The target is the bacterial UPF0235 protein HUU60_11145.

Target sequence: MVIKVKVIPRSAKNSLEETADGSYVARVTAPPIEGAANEAVIKLLAEHFDAAKSRIKLLSGAKSRMKRFELCE

Starting nanobody, numbered sequentially along the chain: EVQLVESGGGLVQPGGSLTLSCAASGSIVIFPNMAWYRQAPGKKRELVAGIKWGGRKKYMDSVKGRFTISRDNAKNSVYLQMNSLRAEDTAVYYCAASKGGRTSYFSYWGQGTLVTVSS

In silico complex, binder last:
């Protein structure tokens, strides 16, 4: 199952919000460095869906603010 | 368009069991939170049980140990197994789902299924 996330780095707090089209906006305190922002978003997704981090995989957009993640069953 | 459809309600004797089912249409929509609510005549609608996509569950105190909520993410469905039913469990049971986010707000509701517990 694939979800789209727009990432806004260097935010005041970590947050995750669903938009009207079913995609997400993740605000993260982490800097816009590939690994740091990706890890922060994975943590937010894990908490939101109550799923282990290992069930969440970055599919595309490693260097982009528009990322796609897989939620593995 | 997302729709929730409940089934499995009916008449059952005290001490009996019943399984409620709710199917959500629209496989594109992911519900982080799904729940069962109930409303008895003359009373306010109340949360019975909730479940997150990953499986974490919560229950109102009066149903703990008797009711089990589960979900099947592949079928986009949520279930309520009701055991040791009592007359006080008589109500219309509603399936609910949330878009998620930071607010605990259920935007999608089914039409309800009646559960009657009577001799």
């Amino acid at each position: 199952m694939v979800i789209k996330v727009k990432v806004i780095p260097r935010s005041a707090k970590n947050s995750l919000e669903e938009t009207a089209d079913g995609s997400y906006v993740a605000r993260v305190t982490a800097p816009p460095i590939e690994g740091a922002a990706n890890e922060a978003v994975i943590k937010l997704l894990a908490e939101h869906f109550d799923a282990a981090k290992s069930r969440i995989k970055l599919l595309s957009g490693a260097k982009s603010r528009m990322k796609r993640f897989e939620l593995c069953e | 368009e997302v729709q929730l459809v409940e089934s499995g309600g009916g008449l059952v004797q005290p001490g009996g069991s019943l399984t409620l089912s709710c199917a959500a249409s629209g496989s594109i929509v992911i519900f982080p939170n799904m729940a069962w609510y109930r409303q008895a005549p003359g009373k306010k609608r109340e949360l019975v049980a909730g479940i997150k996509w990953g499986g974490r569950k919560k229950y109102m105190d009066s149903v703990k140990g008797r009711f089990t909520i589960s979900r099947d993410n592949a079928k986009n469905s949520v279930y309520l197994q009701m055991n040791s039913l009592r007359a006080e469990d008589t109500a219309v049971y509603y399936c609910a789902a949330s878009k998620g986010g930071r607010t605990s707000y259920f935007s999608y509701w089914g039409q309800g299924t009646l559960v009657t517990v009577s001799s």

All structures and binding outcomes here are predicted from models of the complex rather than measured.

## Candidate 1: G54S

Under G54S, predicted binding is worse than for the starting nanobody, which remains the template (the best design so far). The mutation adds a small polar side chain to CDR2. Neither version is placed reliably on the target, so contacts cannot explain the loss.

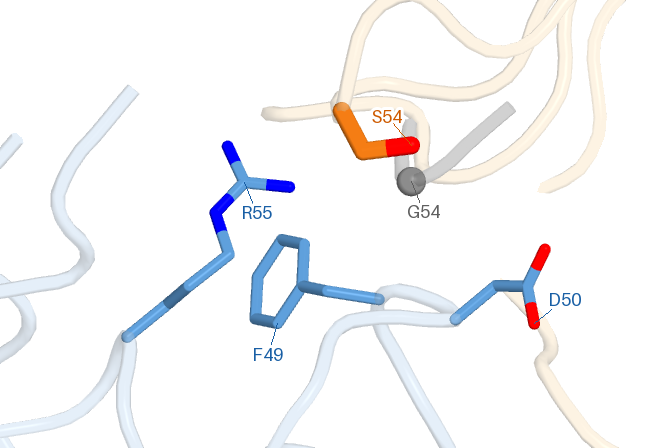
G54S beside target Phe49, Asp50 and Arg55, with the old residue gray, the new one orange and target residues blue. Here and below, any dashes link polar atoms that lie close in one sampled model; the description keeps to bonds found in a majority of the models.

## Candidate 2: I30G

With I30G, modelled binding comes out about equal to the template. Removing this hydrophobic CDR1 side chain leaves the binding mode uncertain, and Ile30 stays.

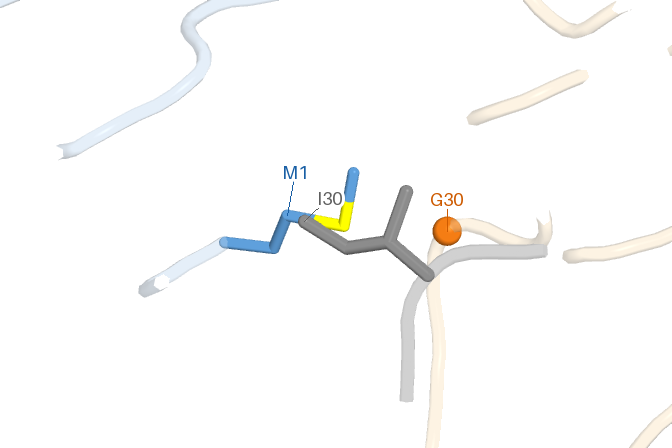
I30G near target Met1, with the old binder laid onto the new pose.

## Candidate 3: R102K

Predicted binding strength for the R102K variant seems level with the template. The swap preserves a positive charge in CDR3, and neither model gives dependable contacts. Arg102 is kept.

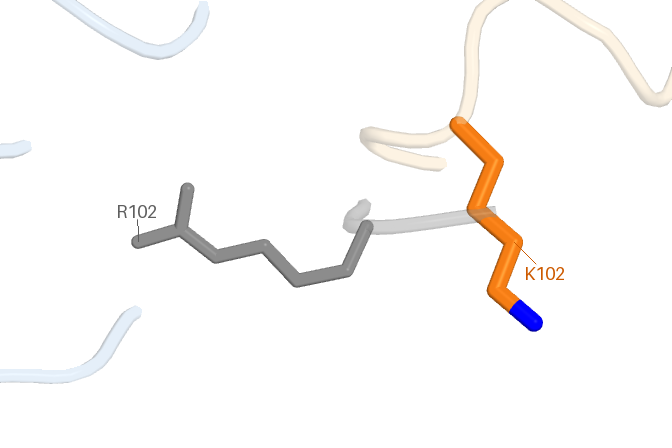
R102K, with the old binder laid onto the new pose and no target residue close enough to draw.

## Candidate 4: W53Y

For variant W53Y, computed affinity is lower than the template's. Tyrosine puts a smaller ring and a hydroxyl in place of the CDR2 indole, but neither model is certain enough to show what is lost. The mutation is dropped.

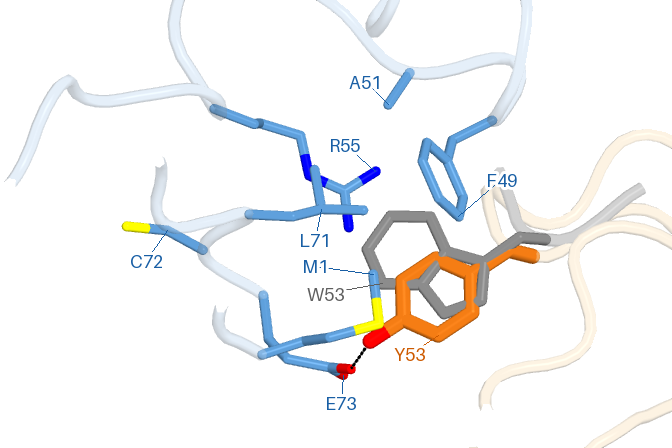
W53Y among target Met1, Phe49, Ala51, Arg55 and Leu71.

## Candidate 5: W53I

The W53I substitution reduces predicted affinity. Isoleucine is hydrophobic but lacks a broad, flat face, which suggests that hydrophobicity alone is insufficient here. The docking remains unresolved, and the template is unchanged.

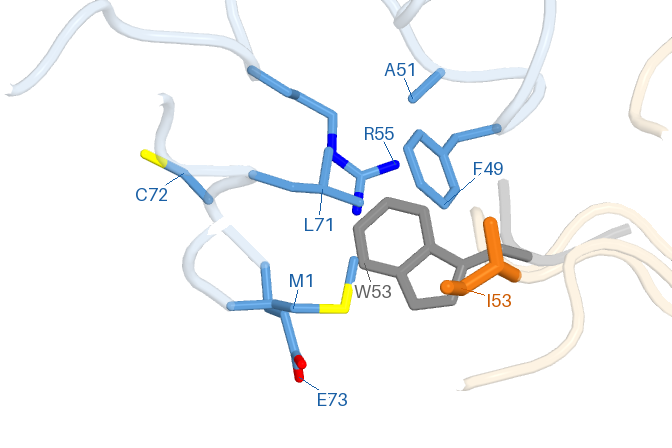
W53I with target Met1, Phe49, Ala51, Arg55 and Leu71.

## Candidate 6: W53F

Under W53F, binding is expected to be worse, again without a trustworthy placement. Phenylalanine is aromatic and lacks tyrosine's hydroxyl, so the likeliest common factor in these losses is the missing size and shape of the indole. Trp53 stays.

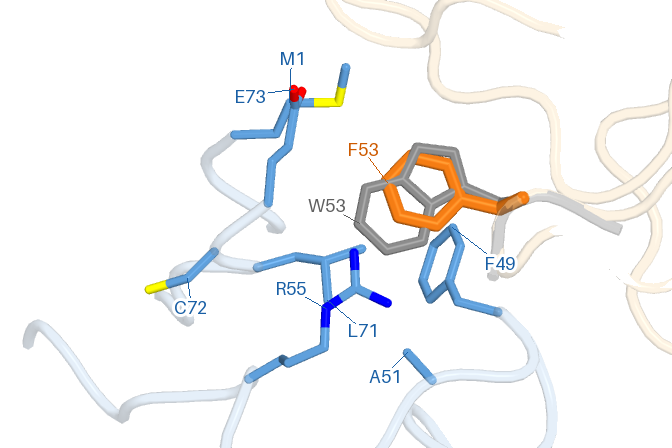
W53F alongside target Met1, Phe49, Ala51, Arg55 and Leu71.

## Candidate 7: K99R

With K99R, predicted binding comes out far stronger than for the template, and the previously uncertain complex takes on a defined arrangement. Arg99, in CDR3, rests against target Glu18 and Gly22 and hydrogen-bonds to the backbone of target Thr19, Gly22 and Ser23. Its own backbone bonds to target His48.

Lysine is also positive, so the gain probably comes from arginine's flat guanidinium group, which can donate hydrogen bonds to several carbonyls across a wider span. This candidate becomes the template.

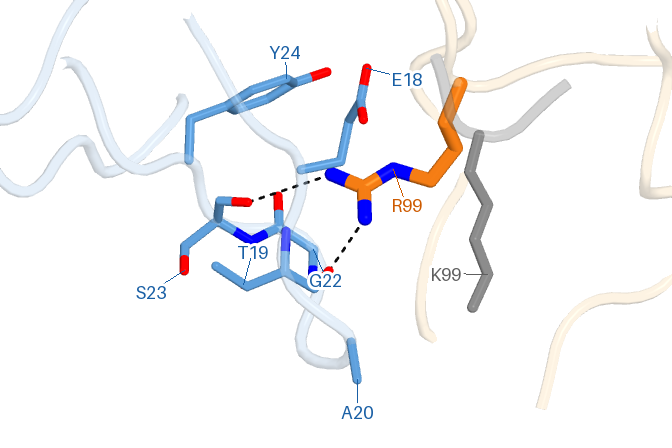
K99R beside target Glu18, Thr19, Gly22 and Ser23.

## Candidate 8: P32I

Modelled binding strength for the P32I variant is far lower than for the template. Pro32, in CDR1, sits against target His48 and Phe49, whereas the isoleucine variant cannot be docked with confidence. Proline's compact ring may both fit this helical surface and hold the loop in shape. Pro32 is retained.

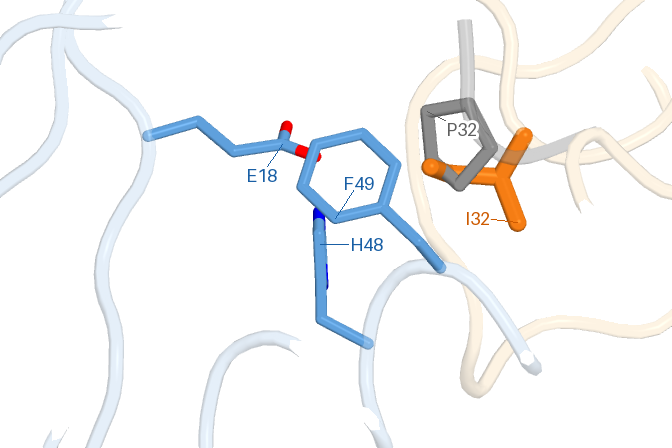
P32I with target Glu18, His48 and Phe49.

## Candidate 9: R99E

Variant R99E has far lower predicted affinity than the template and loses the defined binding mode. Glutamate cannot donate the side-chain hydrogen bonds that Arg99 makes to the target backbone, and its charge may repel target Glu18. The mutation is discarded.

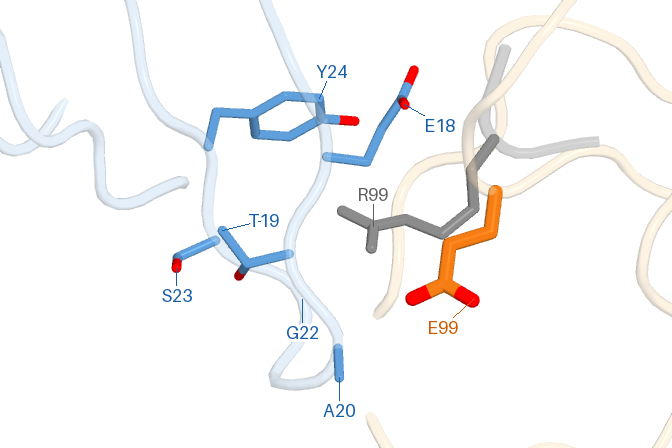
R99E laid onto the earlier design's pose, near target Glu18, Thr19, Gly22 and Ser23.

## Candidate 10: R99T

The R99T substitution sharply reduces computed affinity. Thr99 touches and hydrogen-bonds to target Glu18 and keeps its backbone bond to target His48, but the bonds to the target backbone at Thr19, Gly22 and Ser23 disappear. Elsewhere, binder Arg56 gains contact with target Asp50, while binder Ile28 leaves target Gly22. Threonine is probably too short to reach arginine's partners, and Arg99 stays.

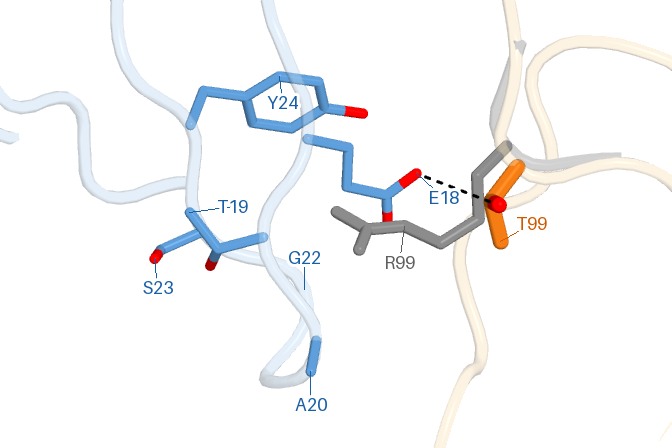
R99T near target Glu18, Thr19, Gly22 and Ser23.

## Candidate 11: W53V

Under W53V, predicted binding is far worse. In the template, Trp53 lies against a largely nonpolar patch of target Met1, Phe49, Ala51, Arg55 and Leu71. With valine, no reliable complex emerges. A small branched side chain presumably cannot span that patch, consistent with the earlier replacements. Trp53 is kept.

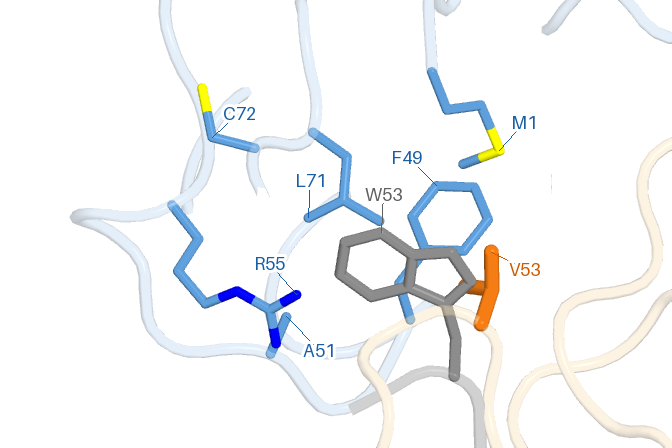
W53V among target Met1, Phe49, Ala51, Arg55 and Leu71.

## Candidate 12: G100K

With G100K, modelled binding comes out stronger than for the template. Gly100, in CDR3, only grazes target Glu18 and His48, while Lys100 lies along Glu18 and forms a salt bridge with it. The added surface and complementary charge plausibly explain the gain. G100K joins K99R in the template.

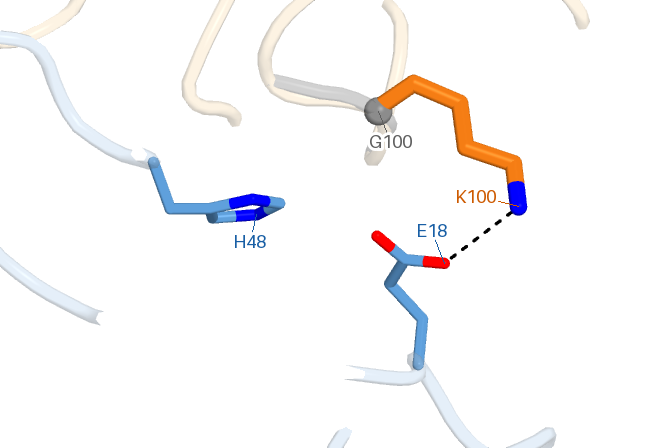
G100K beside target Glu18 and His48.

## Candidate 13: K57T

Predicted binding strength for the K57T variant seems level with the template. Neither residue at this CDR2 position makes lasting contact with the target, which may be why losing the charge matters little. Lys57 stays.

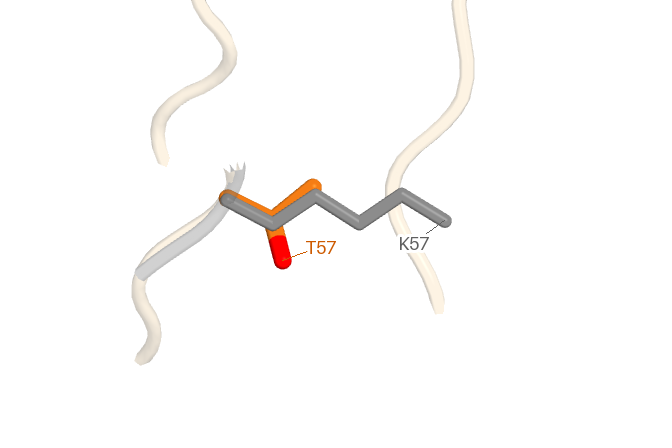
K57T, with no target residue near enough to draw.

## Candidate 14: R99S

For variant R99S, expected affinity is far lower than the template's. Ser99 offers only a hydrogen bond to target Glu18, giving up arginine's packing and its bonds to target Thr19, Gly22, Ser23 and His48. As with threonine, a short hydroxyl side chain appears a poor substitute, even with binder Lys100 alongside. The template keeps Arg99.

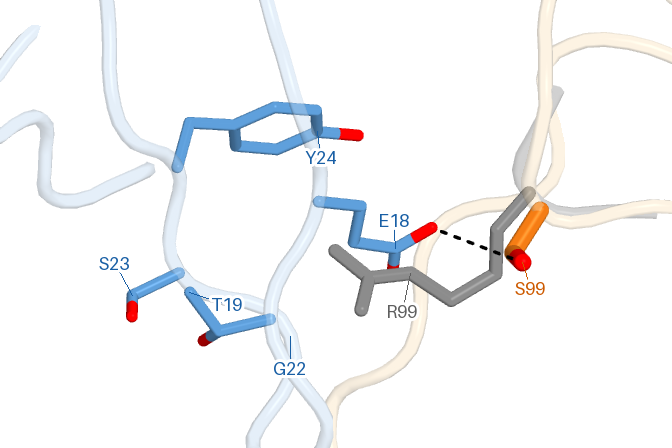
R99S with target Glu18, Thr19, Gly22 and Ser23.

## Candidate 15: V29Y

The V29Y substitution enhances predicted affinity. Val29, in CDR1, has no consistent partner, but Tyr29 reaches a target loop, lying against Ala20 and Gly22 and hydrogen-bonding to the Ala20 backbone. Binder Ile28 also gains contact with target Asp21. The loop's small residues probably leave its backbone accessible to a ring tipped with a hydroxyl. V29Y enters the template.

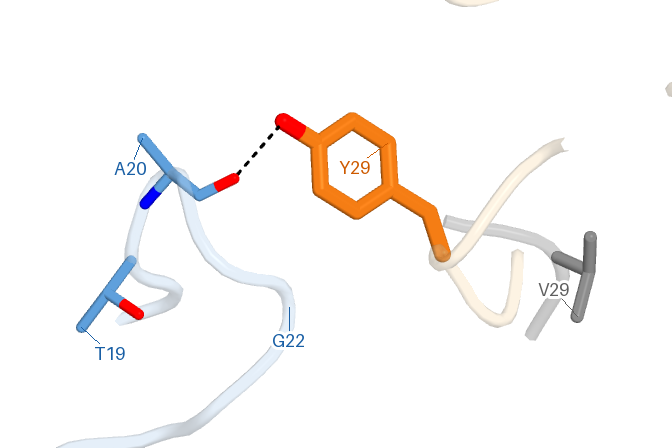
V29Y beside target Thr19, Ala20 and Gly22.

## Candidate 16: G101S

Under G101S, computed binding is essentially unaffected. Gly101, in CDR3, merely brushes target His48, and serine makes fuller contact with it. Binder Ile30 also meets target Ile3, and binder Arg56 meets target Asp50. These extra contacts bring no clear benefit, so Gly101 stays.

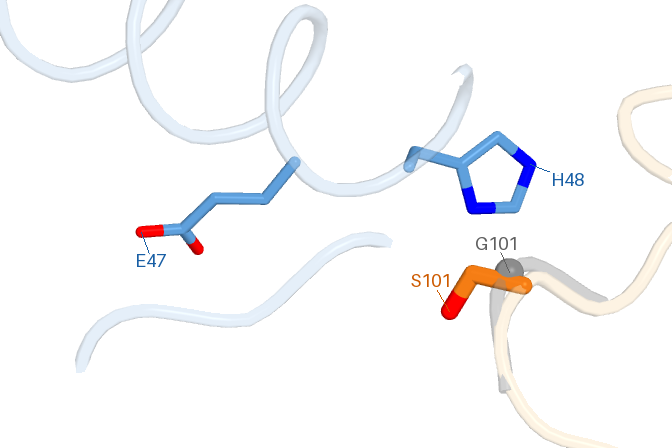
G101S near target Glu47 and His48.

## Candidate 17: G101L

With G101L, predicted binding comes out far weaker than for the template, and the nanobody docks differently. In place of glycine's light contact with target His48, Leu101 meets target Ala51, Leu71 and Glu73 and forms a backbone-to-backbone hydrogen bond with target Phe49. This overlaps the patch that binder Trp53 covers in the template. Since serine is tolerated, leucine may be too bulky for the original arrangement. The mutation is dropped.

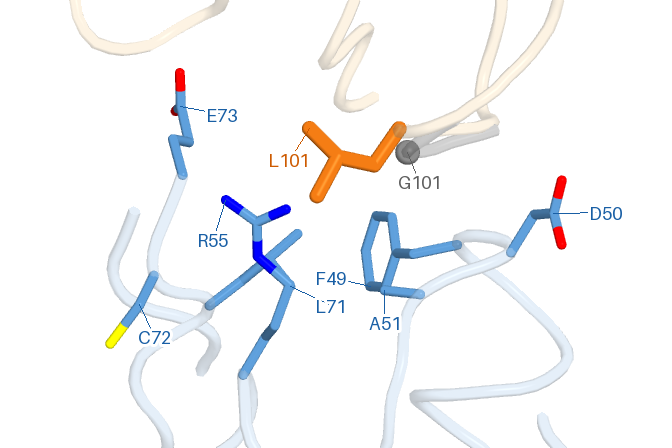
G101L near target Phe49, Ala51, Leu71 and Glu73, with the old binder laid onto the new pose.

## The resulting design

The best design overall is V29Y/K99R/G100K. It is predicted to bind far better than the starting nanobody, with a confidently modelled interface.

Final sequence: EVQLVESGGGLVQPGGSLTLSCAASGSIYIFPNMAWYRQAPGKKRELVAGIKWGGRKKYMDSVKGRFTISRDNAKNSVYLQMNSLRAEDTAVYYCAASRKGRTSYFSYWGQGTLVTVSS

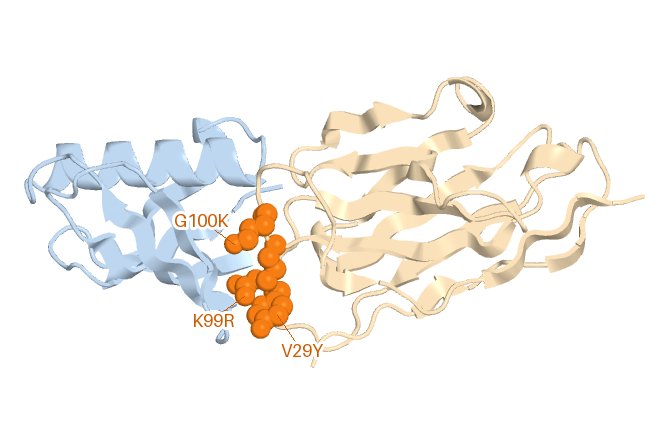
The final complex, with the target pale blue, the binder pale orange and the side chains of V29Y/K99R/G100K as orange spheres.

## What the target wants

Along target Glu18 to Gly22, the predictions favor long side chains that can hydrogen-bond. In the final model, binder Arg99 bonds to the Thr19 backbone, Tyr29 bonds to the Ala20 backbone, and Lys100 pairs its charge with Glu18.

Around target Met1, Phe49 and Leu71, they favor the broad indole of binder Trp53, with compact Pro32 against target His48 and Phe49. Binder Gly54 bonds through its backbone to target Phe49 and Arg55, and is preferred over serine. Binder Ile30 adds nonpolar contact, and Lys52 and Arg56 engage target Asp50, though no candidate establishes that these are needed.

The predictions argue against smaller residues at binder position 53, isoleucine at 32 and a bulky residue such as leucine at 101. At position 99 they favor arginine over lysine, glutamate and short polar side chains alike.